# Editing an antibody Fv against a phage tail assembly protein

The target was a phage tail assembly protein from Actinomycetes.

Target sequence (possibly a single domain): MATSKKTHKDHLPADGENLVIETAAGDVSIPRFKPKAGLIRKNRHLSEMDLMFTMLEHFADDEALSVIDELGPEDLADFFKQWQELSGANLGE

Starting Fv, numbered sequentially along each chain: VH: EVQLQQSGAELVKPGASVKLSCTASGFTSDFYFMHWVKQRPEQGLEWIGRIDPIVNDTKYDPKFQGKATITADTSSNSAYLQLSSLTSEDTAVYYCSRFELMDQIEYWGQGTLVTVSA VL: DIQMTQSPSSLSASLGGKVTITCKASQDIGGHIAWYQHKPGKGPRLLIHYLAFRQPGIPSRFSGSGSGRDYSFSISNLEPEDIATYYCLQKYGANTFGGGTKLEIK

Every structure and binding outcome described here was predicted by computation, not measured.

## Step 1: heavy D57Y + L101R

Heavy D57Y + L101R had a negative predicted effect, so the starting Fv remained the template, the best design so far. Heavy D57 in CDR-H2 had grazed target R44, and heavy L101 in CDR-H3 had rested against target M52. The variant could not be placed reliably. Removing an acid near arginine or putting a charge beside methionine could each have been responsible.

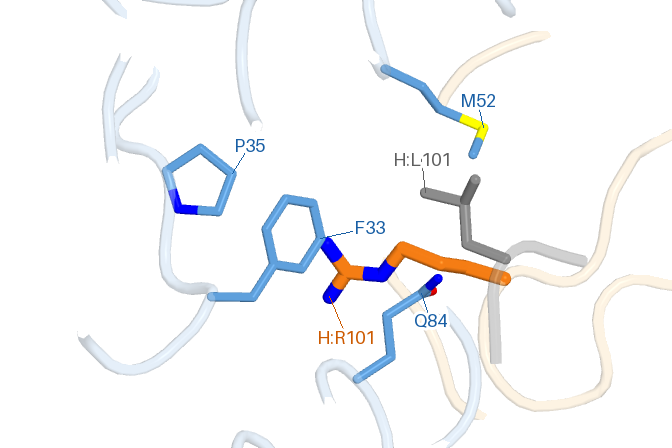
Heavy L101R overlaid on the template's pose, with the old side chain gray, the new one orange, and target F33, P35, M52 and Q84 blue. Each close-up shows one of several predicted models, with close polar atoms joined by dashes; the text follows the consensus of the predictions, so the two can differ.

## Step 2: heavy M102K

The predicted effect of heavy M102K, in CDR-H3, was negative. Methionine had lain against target Q84, whereas the lysine variant's binding position was uncertain. The side chains are similar in length, so the added charge was a plausible cause.

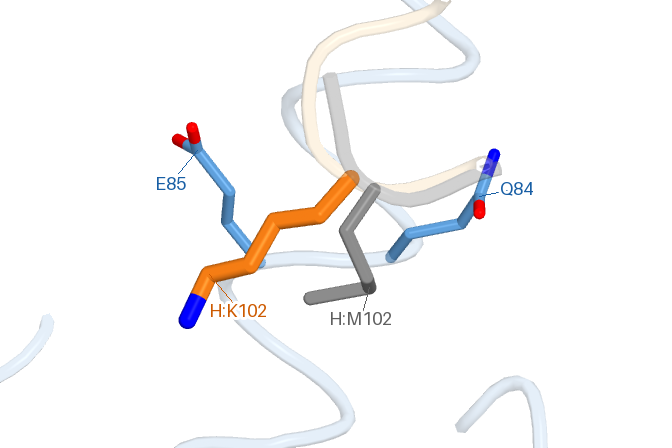
Heavy M102K overlaid on the template's pose, with target Q84 and E85.

## Step 3: heavy F33I

In CDR-H1, heavy F33I gave a negative predicted effect. The phenyl ring had pressed against target E48, and no dependable arrangement emerged without it. Branched isoleucine may have been a poor substitute for a broad, flat face.

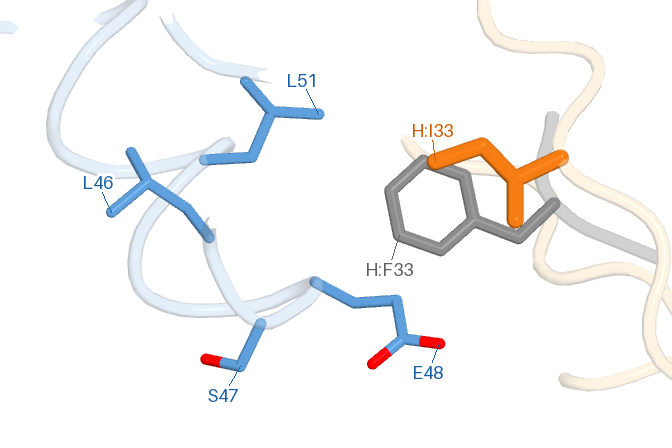
Heavy F33I with target L46, S47, E48 and L51.

## Step 4: heavy I54V + light F53S

For heavy I54V + light F53S, the predicted effect was negative. Heavy I54 in CDR-H2 had contacted target I40, while light F53 in CDR-L2 had covered target M49, P73 and L76. Both edits removed nonpolar surface, but the resulting complex was too uncertain to interpret, and neither edit could be singled out.

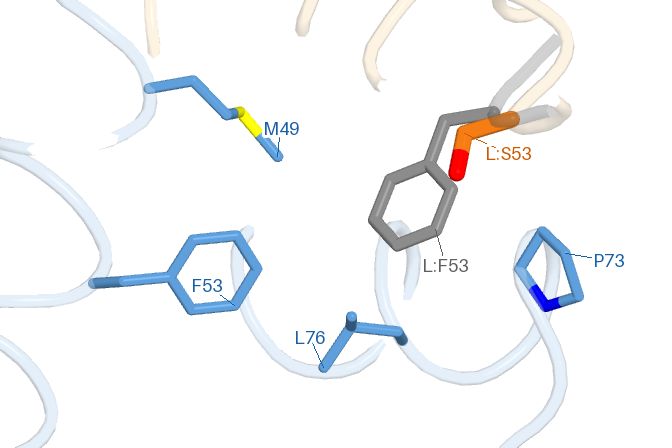
Light F53S overlaid on the template's pose, with target M49, F53, P73 and L76.

## Step 5: heavy F33Y

Heavy F33Y was about neutral in its predicted effect and was not kept. Tyrosine preserved the contact with target E48, reached target L51 and hydrogen-bonded to the backbone of target L46. Set beside heavy F33I, this suggested that the aromatic ring mattered and the hydroxyl added little.

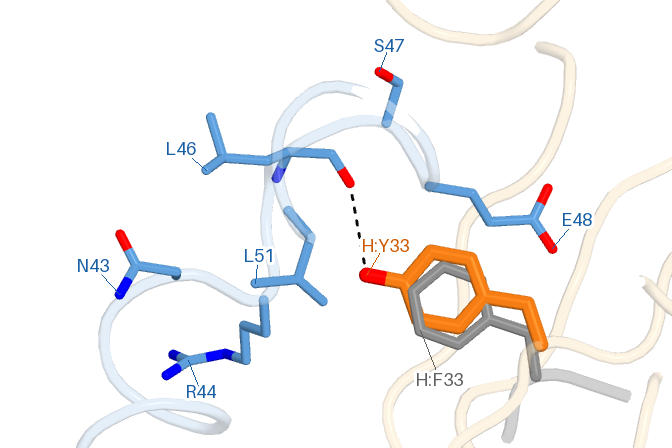
Heavy F33Y with target N43, R44, L46, S47, E48 and L51.

## Step 6: heavy Q104Y

Heavy Q104Y, in CDR-H3, had a negative predicted effect. Glutamine had sat against target F80, but the tyrosine variant had no trustworthy placement. Although pairing aromatic rings can be favorable, the larger, stiffer side chain may not have fitted here.

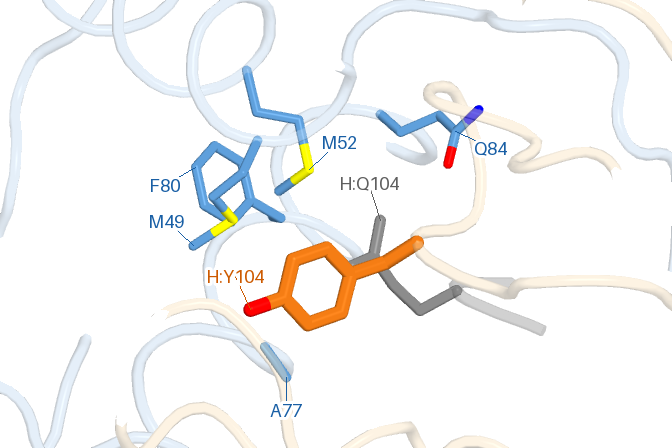
Heavy Q104Y with target M49, M52, A77, F80 and Q84.

## Step 7: heavy Q104K

With heavy Q104K, the predicted effect was also negative. The model could not settle how this variant met the target. Since neither lysine nor tyrosine matched glutamine, the site beside target F80 seemed to prefer an uncharged side chain of moderate size.

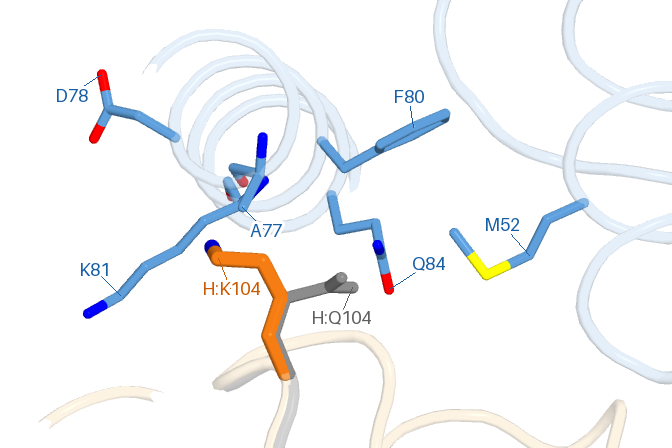
Heavy Q104K overlaid on the template's pose, with target M52, A77, D78, F80, K81 and Q84.

## Step 8: light F53I + A94V

Light F53I + A94V had a strongly positive predicted effect and became the template. Where light F53 had spanned target M49, P73 and L76, isoleucine met only P73. Light position 94, in CDR-L3, made no consistent target contact before or after.

The Fv shifted, and CDR-H3 gained packing: heavy F99 against target E48, heavy M102 against target M52, and heavy Q104 against target M49. A smaller but still hydrophobic residue at light 53 may have let that loop seat better, although the two edits were never separated.

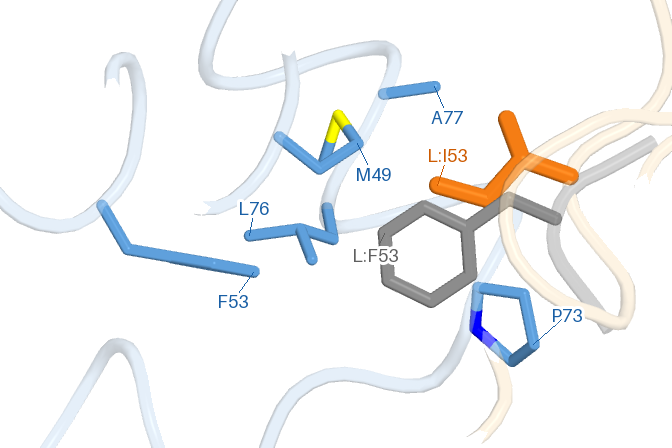
Light F53I with target M49, F53, P73, L76 and A77.

## Step 9: heavy D103Y

The predicted effect of heavy D103Y, in CDR-H3, was positive, and the edit was carried forward. A backbone hydrogen bond to target Q84 gave way to packing along target K81, Q84 and E85. The ring probably suited this helix face by covering the carbon stretches of long polar side chains, and the edit also removed an acid near target E85.

Elsewhere, heavy K59 hydrogen-bonded to the backbone of target L46, light I53 reached target A77, and light R54 gained a backbone hydrogen bond to target E74. Heavy F33 lost a contact with target L51.

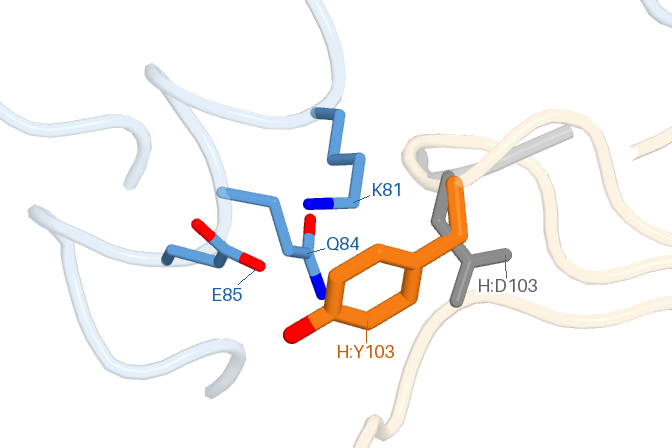
Heavy D103Y with target K81, Q84 and E85.

## Step 10: light R54L

Light R54L, in CDR-L2, produced a negative predicted effect. Arginine had held target E74 through packing, a salt bridge and a backbone hydrogen bond, whereas leucine made no lasting contact. The new contacts of heavy K59 and light I53 also disappeared. These losses apparently outweighed added packing of heavy L101 against target L51 and light H32 against target D50.

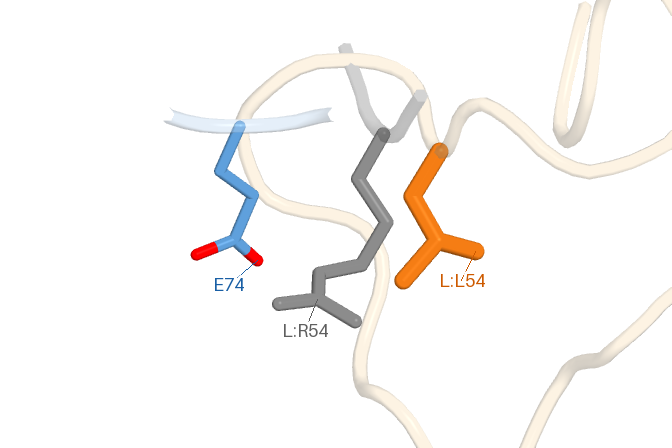
Light R54L with target E74.

## Step 11: heavy V55F

For heavy V55F, in CDR-H2, the predicted effect was negative. Phenylalanine kept valine's contacts with target I40 and R41 and added target A37, while heavy L101 gained target L51. However, heavy I54 lost target I40, and heavy K59 lost its bond to target L46. The ring may have won its contact by displacing its neighbors.

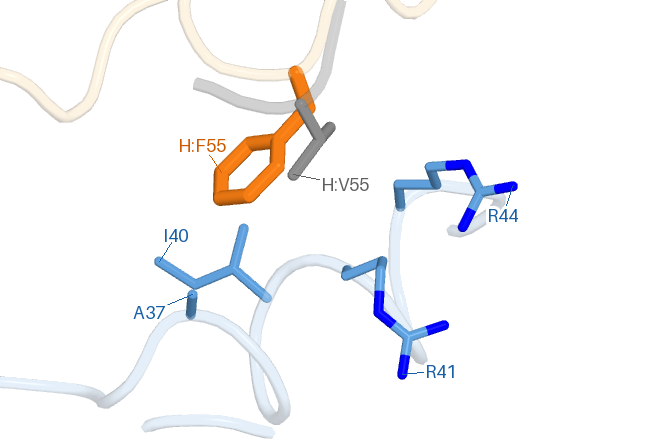
Heavy V55F with target A37, I40, R41 and R44.

## Step 12: heavy D52L

Heavy D52L, in CDR-H2, had a positive predicted effect and joined the template. Aspartate had only brushed target I40, and leucine lay just as lightly against target I40 and L51, so direct contact explained little. Removing a charge beside nonpolar residues may have helped the surrounding loops settle.

Heavy F33 regained target L51, heavy R50 hydrogen-bonded to the backbone of target R44, and heavy M102 bonded backbone to backbone with target K81. The bond from heavy K59 to target L46 was lost.

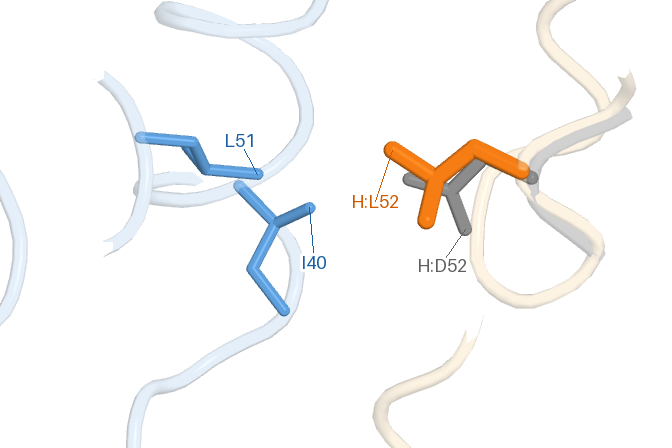
Heavy D52L with target I40 and L51.

## Step 13: heavy M102F + light R54L

Together, heavy M102F + light R54L gave a negative predicted effect. Phenylalanine retained methionine's contacts with target F33, M52, W83 and Q84 and added target M55 and F80. The backbone bond to target K81 vanished, however, and heavy Q104 lost target F80. Light L54 scarcely reached target E74. Because light R54L had already been unfavorable alone, the contribution of heavy M102F stayed unclear.

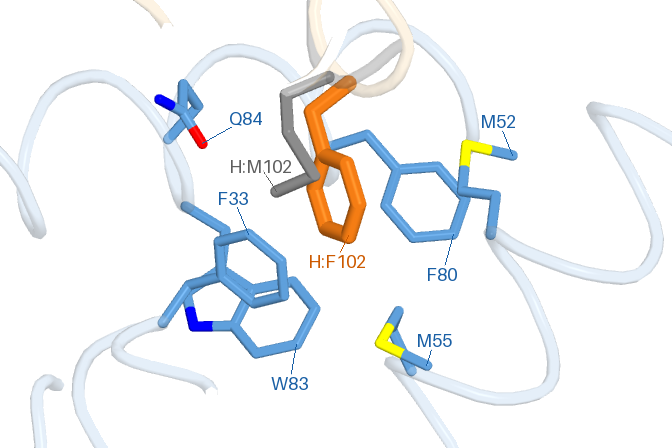
Heavy M102F with target F33, M52, M55, F80, W83 and Q84.

## Step 14: light R54P

The predicted effect of light R54P was roughly neutral, leaving the template unchanged. Proline, which has no backbone NH, lost the hydrogen bond to target E74 but stayed packed against it. The bond from heavy M102 to target K81 and the contact of light I53 with target A77 also went. The contrast with leucine suggested that staying against target E74 mattered more than carrying a positive charge.

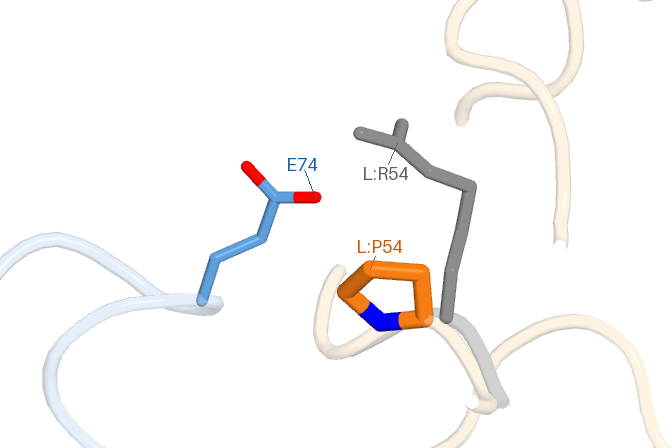
Light R54P with target E74.

## Step 15: heavy I54T + light I53K

Heavy I54T + light I53K was negative in its predicted effect. Heavy T54 kept target I40 but lost target L91, and light K53 only skimmed target P73 and A77, where isoleucine had packed. Among other rearrangements, heavy M102 traded target M52 for F80 and lost its backbone bond to target K81. Both edits put polar groups against nonpolar surface, so either could have contributed.

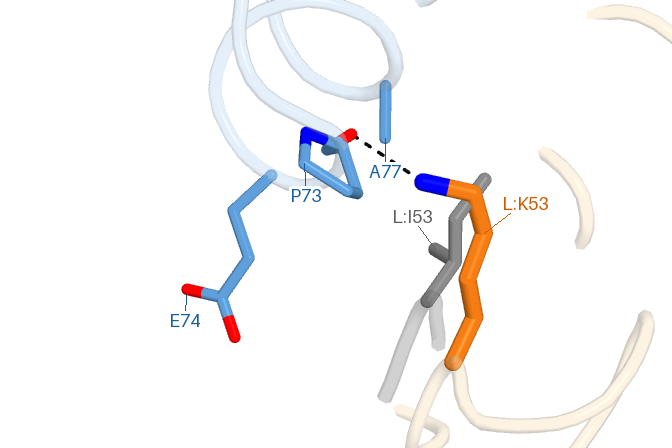
Light I53K with target P73, E74 and A77.

## Step 16: light Y50F

Light Y50F, in CDR-L2, had essentially no predicted effect and was not adopted. Either ring lay against target M49 and F53, which suggested that the hydroxyl was dispensable on this hydrophobic patch.

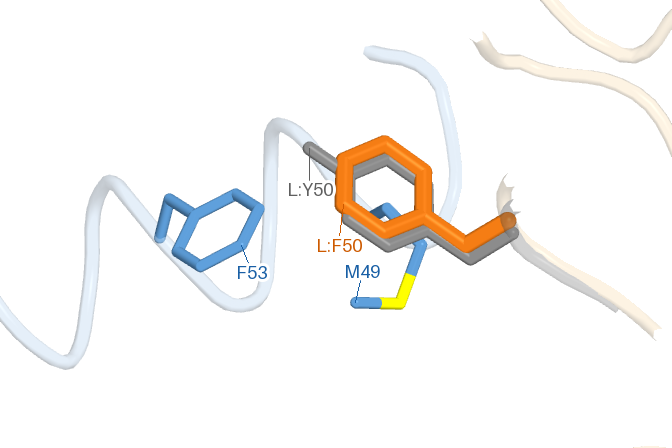
Light Y50F with target M49 and F53.

## The resulting design

The best design was the template from step 12, carrying heavy D52L + D103Y and light F53I + A94V. Relative to the start, the predicted effect was strongly positive, and the interface was modelled with confidence.

Final Fv: VH: EVQLQQSGAELVKPGASVKLSCTASGFTSDFYFMHWVKQRPEQGLEWIGRILPIVNDTKYDPKFQGKATITADTSSNSAYLQLSSLTSEDTAVYYCSRFELMYQIEYWGQGTLVTVSA VL: DIQMTQSPSSLSASLGGKVTITCKASQDIGGHIAWYQHKPGKGPRLLIHYLAIRQPGIPSRFSGSGSGRDYSFSISNLEPEDIATYYCLQKYGVNTFGGGTKLEIK

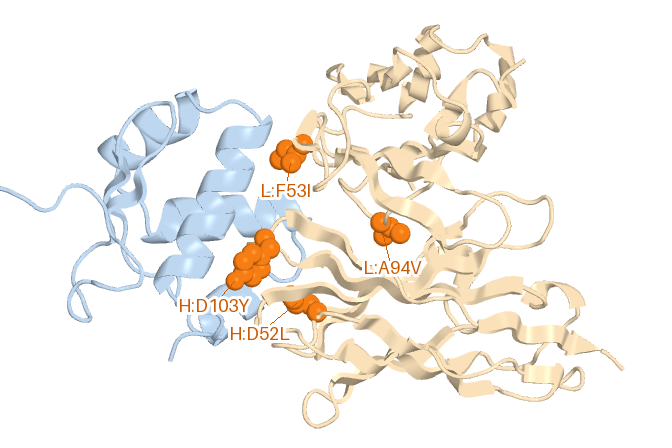
The whole final complex, with the target pale blue, the Fv pale orange and the side chains that differ from the start as orange spheres.

## What the predictions favored

CDR-H3 carried much of the modelled interface. The predictions favored nonpolar residues at heavy 101 and 102 against target M52, tyrosine at heavy 103 along target K81, Q84 and E85, and glutamine at heavy 104 beside target F80. Target E48 was best served by an aromatic ring at heavy 33, with a hydrogen bond from heavy H35 and a salt bridge from light K91, neither of which was varied.

In CDR-H2, the preferred design placed leucine, isoleucine and valine at heavy 52, 54 and 55 around target I40, and paired heavy D57 with target R44. In CDR-L2, it had a ring at light 50, isoleucine at light 53 against target P73 and A77, and a residue at light 54 that stayed against target E74.

The predictions argued against lysine at heavy 102 or 104, large rings at heavy 55 or 104, isoleucine at heavy 33 and leucine at light 54. Paired edits also cast doubt on polar residues at heavy 54, heavy 101 and light 53. Extra contacts at an edited residue did not ensure a gain: every favorable step also brought new contacts elsewhere in the interface.